# Designing a minibinder for ribosomal protein uL6

The target was uL6, a protein of the large subunit of the bacterial ribosome.

Target sequence: MAKLGRRPIKIPEGVKVEIKDNKVIVSGKKGKLEREIFPGLKVEVKDGQIFVINEVPKKHKKLYRKTDALHGLLRTLIFNMVKGVTEGFEKILEIHGVGYKAELKGKELILTLGFSHPVKVEIPEDIKVEIVRNTILFIRGIDKEKVGNFAAKIRAIYPPEPYKGKGIRYRGEYVRQKVGKAGVGATK

Starting binder, 65 residues: SDYHSPEFLAEQKRLLRELRANKGKSPAMARLYQQFKIEFRAGRFNRKLFDLFRERFEAFKIDNQ

Predicted starting complex, target first:
């Protein structure tokens, strides 16, 4: 539902928003992001606020509603761009398992997860990784989608298993554990 | 992406001509033309984006008022 998607986005101090070449360009202290404007939408900046407007005539009811979904999506993307260039985004991963660890080596993340070889993952240019006690990974960047995608990629290498909870999980992630009566029925 | 094929480029040029010919019919059509022209000149079309434009063009084209 697009009710929140129709509210204007307040432009914080230190953020510049520019509409050029069918793109929204958002600049702040942490960097600069841009996003193409979907067909049938308009983006305006007025009185320190960003407005996303569905310009499909309402008489085209089906198309208007279809475009309204794009309106909501674009508003969310722009909102996240503003937050990204000011505060940034962060995902926190935890490695669970005896002897499992993460290390940084240049632009590579090296994961020791009990496999026959360590897993090496290249860190994208626009992502920063901080590791605490070799088991907690702070994944940071200004692009919410890229931060989320990279965190998901790392977790997918060894997702938490349901018995001992070994693997890589998000901080606070609920991991359903199988609870067997007397421990019977678990498969290896 | 599809935007490099001669066939897809021809589709883009055809829709650009159609949009230009129809831009005066309504404010919605005029804005659609402006968006399309920019994306075409920037070389940013893939099939999904192109189809979004064509869908809206066809709907606006049948608008007699």
């Amino acid at each position: 539902m697009a009710k929140l998607g129709r509210r204007p986005i307040k432009i914080p101090e230190g953020v510049k928003v520019e509409i050029k070449d069918n793109k929204v360009i958002v600049s702040g202290k942490k960097g600069k992001l841009e996003r193409e404007i979907f067909p049938g939408l308009k983006v305006e900046v007025k009185d320190g606020q960003i407005f996303v407007i569905n310009e499909v005539p309402k008489k085209h009811k089906k198309l208007y509603r279809k475009t309204d979904a794009l309106h909501g999506l674009l508003r969310t993307l722009i909102f996240n761009m503003v937050k990204g260039v000011t505060e940034g985004f962060e995902k926190i991963l935890e490695i669970h398992g005896v002897g499992y660890k993460a290390e940084l080596k240049g632009k590579e993340l090296i994961l020791t997860l009990g496999f026959s070889h360590p897993v090496k993952v290249e860190i994208p240019e626009d992502i920063k990784v901080e590791i605490v006690r070799n088991t907690i990974l702070f994944i940071r960047g200004i692009d919410k989608e890229k931060v989320g995608n990279f965190a998901a990629k790392i977790r997918a290498i060894y997702p938490p298993e349901p018995y001992k909870g070994k693997g890589i999980r998000y901080r606070g992630e609920y991991v359903r554990q199988k609870v067997g009566k007397a421990g019977v029925g678990a498969t290896k | 992406s599809d935007y490099h094929s001669p066939e897809f480029l021809a589709e883009q040029k055809r829709l650009l001509r159609e949009l230009r010919a129809n831009k005066g019919k309504s404010p919605a059509m005029a804005r659609l033309y402006q968006q399309f022209k920019i994306e075409f000149r920037a070389g940013r079309f893939n099939r999904k984006l192109f189809d979004l434009f064509r869908e809206r063009f066809e709907a606006f084209k049948i608008d007699n008022q």

The site on the target included a loop carrying D21 and N22, a stretch from E36 to K42 with P39 near its middle, a loop from E55 to H60, and a helix bearing L63, K66, T67 and L70. The binder faced it with its second and third helices and the loop between them.

All target–binder complexes described here were modeled, so every outcome is a prediction and not a measurement. Each design was made from the template, meaning the best design so far, and compared with it. Mutations always refer to the binder.

## The target's E55–H60 loop and adjoining helix

Design 1 combined R31N and D63E. In the starting binder, R31 of helix 2 packed against the target's E55 and formed a salt bridge with it, while D63 of helix 3 paired with the target's K59. By the score, the design was far inferior. No reliable binding pose emerged. Asparagine is short and neutral, so loss of the R31 salt bridge is a plausible cause, although the longer acid at 63 may have contributed.

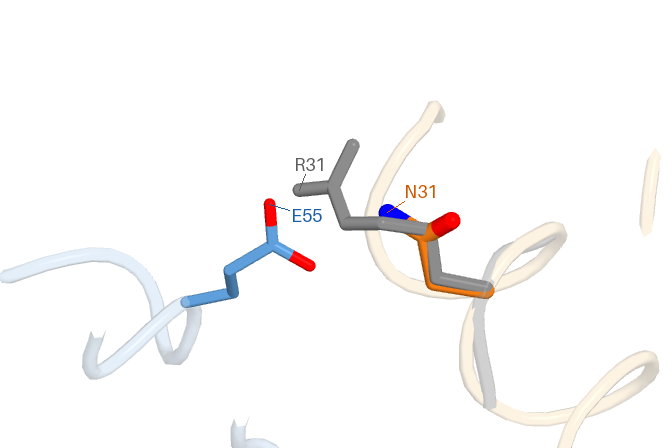
R31N near target E55, with the variant laid onto the earlier pose; in the close-ups, the old side chain is gray, the new one orange and target residues blue. Each close-up shows one of several predicted models, with close polar atoms joined by dashes; the text goes by what most predictions agree on, which may be fewer bonds.

Design 2 paired R31H with A59T, replacing the same arginine and an alanine that rested against the target's H60. It proved far inferior to the template, and the model could not place it with confidence. Histidine lacks arginine's reach and dependable charge, and a branched threonine might crowd H60. Either could have been responsible.

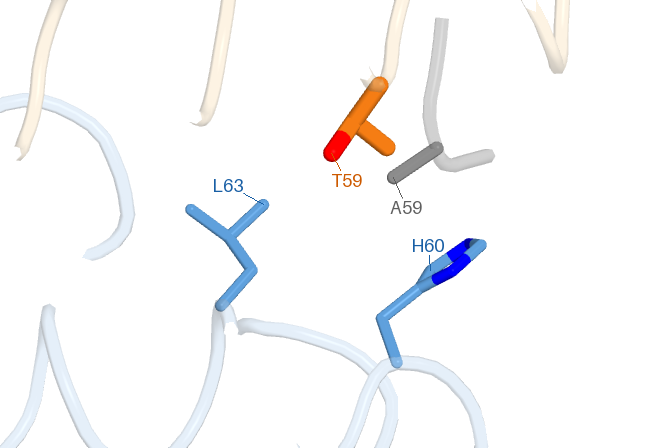
A59T with target H60 and L63.

Design 3 carried R56Y and A59L in helix 3. Binder R56 had packed on the target's P39 and L63 and hydrogen-bonded to T67 and the P39 backbone, while A59 touched H60. The score put this design far below the template. Again there was no trustworthy pose. A rigid aromatic ring and a leucine in place of alanine may together have been more than this face could accommodate.

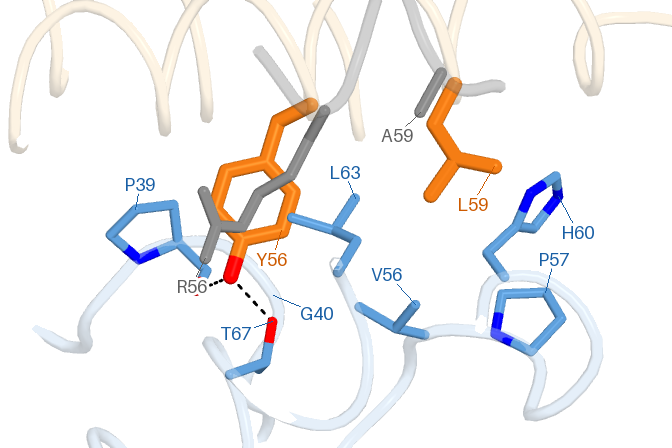
R56Y and A59L amid target P39, V56, H60, L63 and T67.

Design 4 made the single mutation E55D. The binder's E55 had lain against the target's L63 and K66 and formed a salt bridge with the lysine. The result was inferior. Aspartate only grazed L63 and no longer paired with K66, though binder L32 gained contact with P39. Since the charge was unchanged, the side chain was probably one methylene too short.

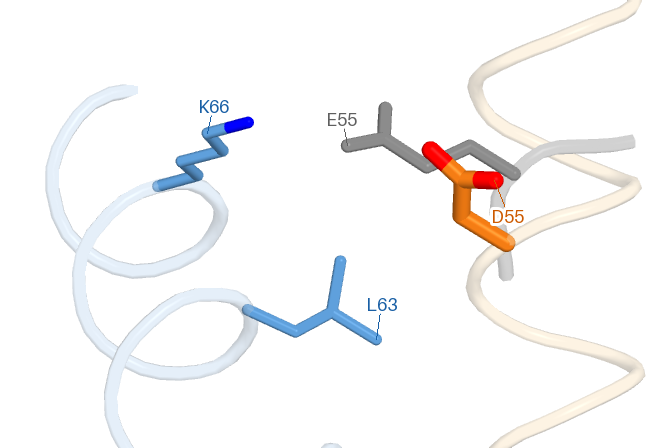
E55D beside target L63 and K66.

Design 5 joined S1D with F60Y. The N-terminal serine had no lasting contact with the target, whereas F60 packed on the target's V56 and P57. This design was superior by the score and became the template. D1 stayed clear of the target, and Y60 packed on P57. Tyrosine retains a ring suited to lying against proline, but the contacts did not explain the gain, and neither mutation can be credited alone.

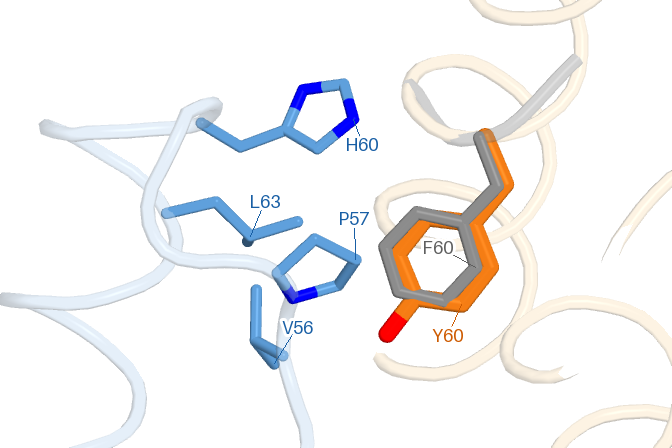
F60Y with target V56, P57, H60 and L63.

## Around the target's N22, E36 and P39

Design 6 introduced R44K and E55T. Binder R44, in the loop between helices 2 and 3, packed on the target's E36, formed a salt bridge with it and hydrogen-bonded to the D21 backbone, despite the nearby positive charge of K23. Binder E55 paired with K66. The combination was inferior to the template. Lysine kept the E36 interactions but lost the backbone bond, and threonine lost K66 and scarcely reached L63. Binder A28 also left the target's P57. The missing K66 salt bridge echoed design 4 and may account for part of the decline.

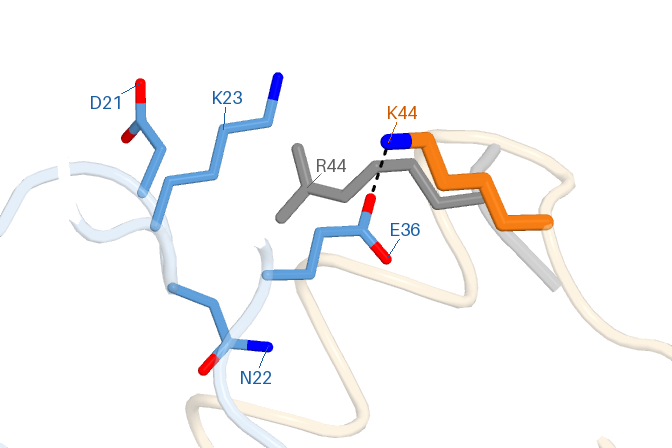
R44K near target D21, N22, K23 and E36.

Design 7 brought in R20E in helix 1 and F45L in the loop, at two positions with no persistent target contact. It came out superior, and both mutations were carried forward. Neither new residue engaged the target, so the contacts offered no explanation. A lower positive charge might suit this lysine-rich target, or the binder's own packing might have changed, but both ideas are conjecture.

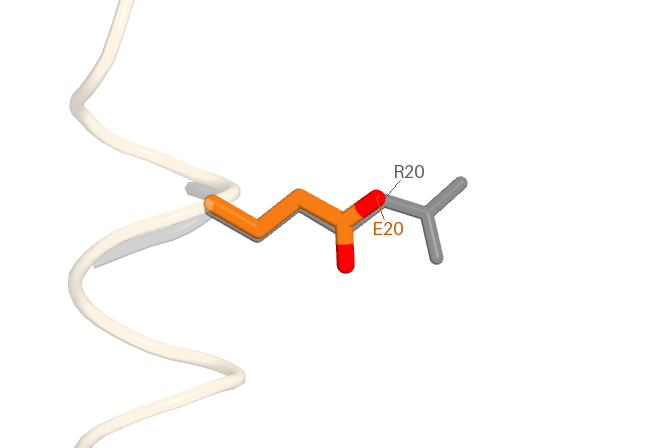
R20E, with no target residue close enough to be drawn.

Design 8 altered helix 2 with L32I and Q35L. Binder L32 only brushed the target's P39 and G40. Q35 packed on and hydrogen-bonded to the target's N22, and also bonded to the backbone of I37, F38, G40 and L41. The pair was far inferior by the score, and no dependable pose was found. Leucine's side chain cannot form hydrogen bonds, so loss of the glutamine network is the likelier cause, though L32I was not tested separately.

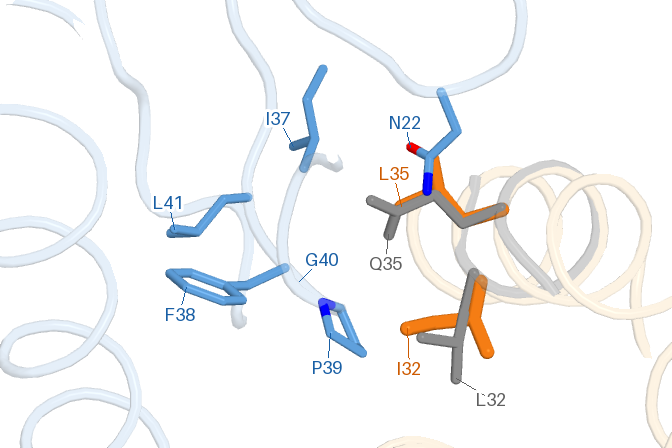
Q35L and L32I near target N22 and I37–L41, with the variant laid onto the earlier pose.

Design 9 combined E39Q and R56K. The binder's E39 hydrogen-bonded to the target's N22 while lying near the like charge of E36, and R56 contacted P39, L63 and T67. The outcome was far inferior. Q39 bonded to E36 instead of N22. K56 packed broadly on P39, G40, V56, L63 and T67, keeping the T67 hydrogen bond but not the one to the P39 backbone. Binder R44 also lost its D21 bond and its packing on E36. Disturbance around N22, or a compact charge among nonpolar groups, may have outweighed the added packing.

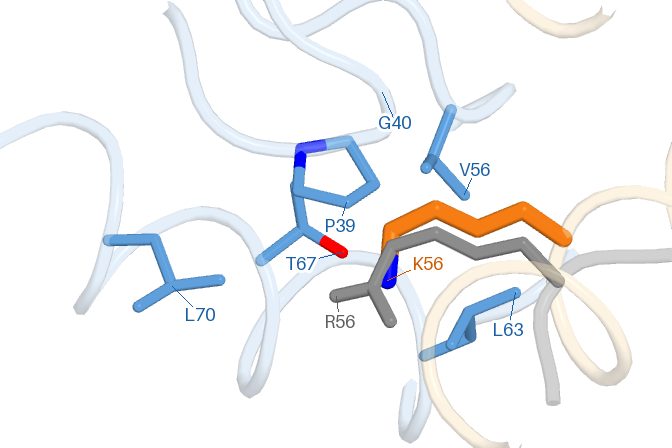
R56K among target P39, G40, V56, L63 and T67.

Design 10 carried L32V and L52R. Binder L32 lightly touched the target's P39 and G40, and L52 of helix 3 packed on P39. This design too was far inferior to the template. V32 made no regular contact, while R52 kept P39 and reached the target's L70. Binder Y60 gained contact with H60 and lost it with V56. A charged group may sit poorly between proline and leucine, although the smaller residue at 32 could share the blame.

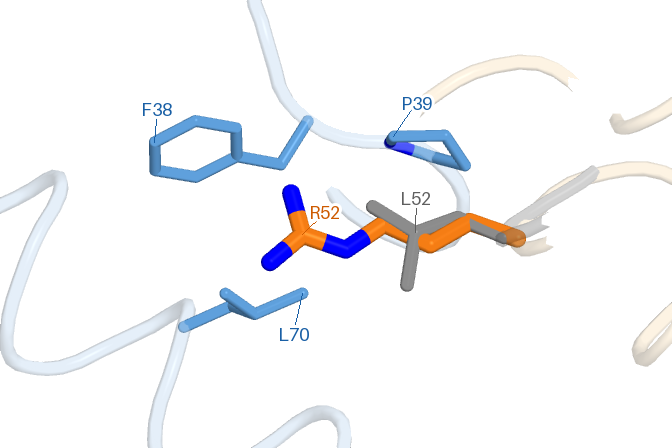
R52 of the L52R mutation with target F38, P39 and L70.

## Polar edges of the site

Design 11 paired R31K with Q65M. R31 formed the salt bridge to the target's E55, and the C-terminal Q65 had no stable contact. The score placed the design far below the template. K31 preserved both the packing and the salt bridge, and M65 remained out of contact, but binder Q35 lost its bonds to the backbone of F38, G40 and L41. Charge at 31 therefore did not guarantee a good interface. Arginine's longer, flat-ended side chain may help position helix 2, though an effect of Q65M cannot be excluded.

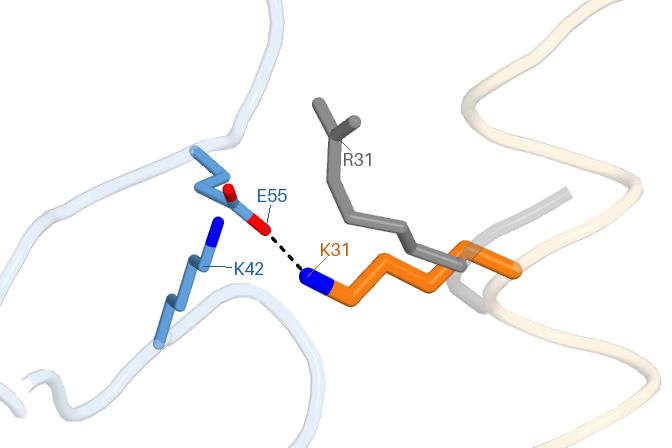
R31K beside target K42 and E55.

Design 12 tested R44T alone. The arginine had packed on the target's K23 and E36, paired with E36 and bonded to the D21 backbone. On its own, this mutation was far inferior. Threonine made only glancing contact with E36. Removing the charge next to K23 evidently did not compensate, which suggests that this position needs a long, basic side chain to reach the glutamate.

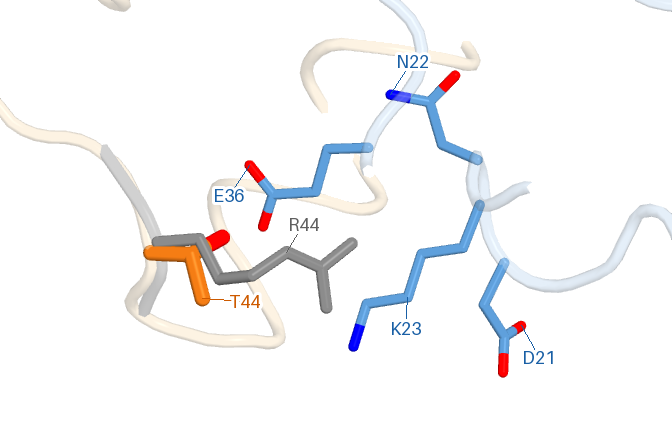
R44T with target D21, N22, K23 and E36.

## The target's P39–L63 surface and its borders

Design 13 made the single mutation R56I, replacing the arginine that packed on the target's P39 and L63 and hydrogen-bonded to the P39 backbone and T67. It was superior by the score and became the new template. Isoleucine gave up both hydrogen bonds but packed on P39, V56 and L63. Elsewhere, binder R31 gained packing on K42 and binder E39 no longer lay close to E36, while R44 lost its D21 bond and Y60 left P57.

Proline, valine and leucine present a hydrocarbon surface, which a compact aliphatic residue probably covers without the cost of stripping water from a charge. That reading also fits the designs with charged lysine or bulky tyrosine here, although each had a second mutation.

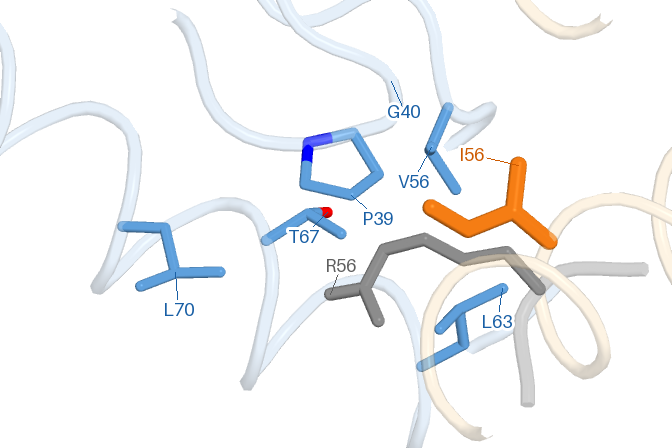
R56I amid target P39, V56, L63 and T67.

Design 14 substituted L52W at the leucine that packed on the target's P39. It proved far inferior to the template. Tryptophan touched K66 and L70 as well as P39, but binder E39 lost its bond to N22, R44 its packing on E36, and D63 its packing on H60. The large ring probably shifted the binder, gaining local contact at the expense of both ends of the interface.

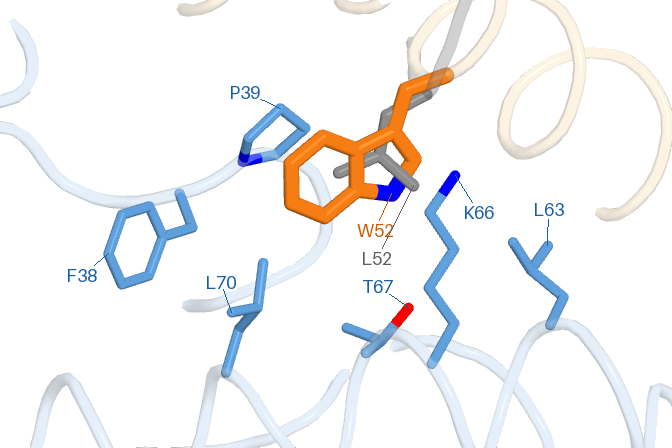
L52W with target P39, L63, K66 and L70.

Design 15 combined R31F and D63S. By then R31 packed on the target's K42 and E55 and paired with the latter, while D63 paired with K59 and both packed on and hydrogen-bonded to H60. The score rated the design far inferior, and its pose was uncertain. Neither replacement can form a salt bridge, so the loss of two charge pairs is a reasonable explanation, though their shares are unknown.

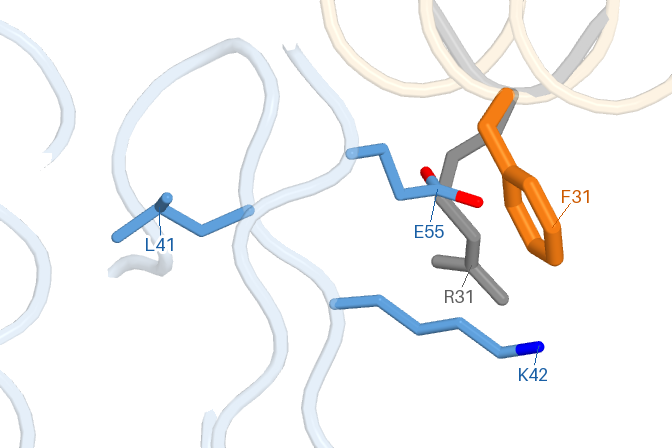
R31F near target L41, K42 and E55, with the variant laid onto the earlier pose.

Design 16 introduced F53M and E55M. Binder F53 packed on the target's P39, and binder E55 packed on L63 and paired with K66. This design was inferior. The methionines kept the P39 and L63 contacts, but the salt bridge disappeared, as did the bonds from Q35 to the target backbone. All three replacements tried at 55 lost the K66 pairing, suggesting that both length and negative charge mattered.

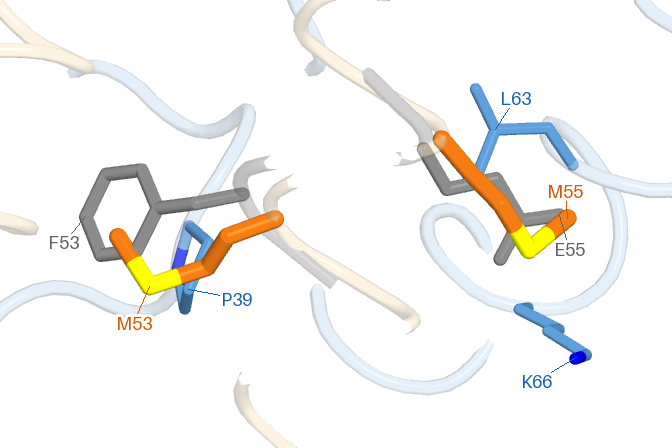
E55M and F53M with target P39, L63 and K66.

Design 17 carried E39D and L52P. The binder's E39 hydrogen-bonded to the target's N22, and L52 packed on P39. By the score it was far inferior. The shorter D39 hardly touched N22. P52 still contacted the target's P39, but binder Y60 lost V56. Proline lacks the backbone NH needed for helical hydrogen bonding and may have distorted helix 3, adding to the loss at N22.

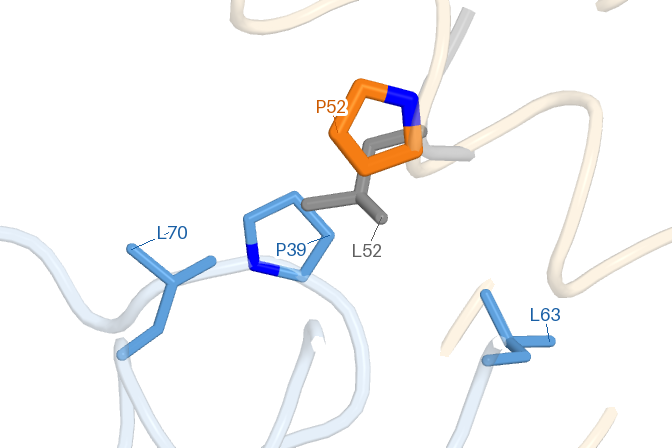
L52P near target P39, L63 and L70.

## The interface as a whole

The best binder was design 13, which carried S1D, R20E, F45L, R56I and F60Y. It was far superior to the starting binder by the score, and its interface was predicted with confidence.

Final sequence: DDYHSPEFLAEQKRLLRELEANKGKSPAMARLYQQFKIEFRAGRLNRKLFDLFREIFEAYKIDNQ

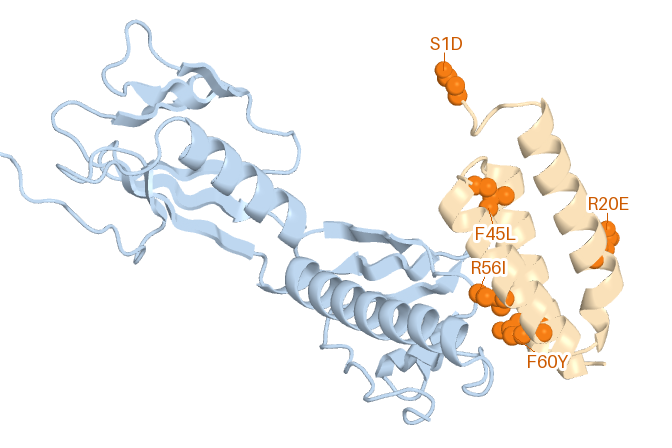
The final complex, with the target pale blue, the binder pale orange and side chains that differ from the start shown as orange spheres.

The predictions favored a nonpolar center. Binder L49, L52, F53 and I56 gathered around the target's P39, with I56 also covering V56 and L63. Isoleucine was preferred to arginine at 56, and leucine to tryptophan at 52. Beside them, the best design kept a small A59 against the target's H60 and an aromatic Y60 against V56.

Around that center, the predictions favored polar side chains of the right length. Binder Q35 bonded to the target's N22 and the backbone of F38, G40 and L41, while binder I38 packed on D21 and N22 and binder E39 bonded to N22. Salt bridges joined binder R31 to target E55, binder R44 to target E36, binder E55 to target K66, and binder D63 to target K59. Single mutations supported the roles of binder R44 and E55, whereas the evidence for R31, Q35, E39 and D63 came from paired mutations and was less direct.

The models argued against shortening or neutralizing these polar residues, enlarging A59, or placing bulk, charge or proline at 52. Extra local contacts did not improve predicted binding when they came with losses elsewhere in the interface.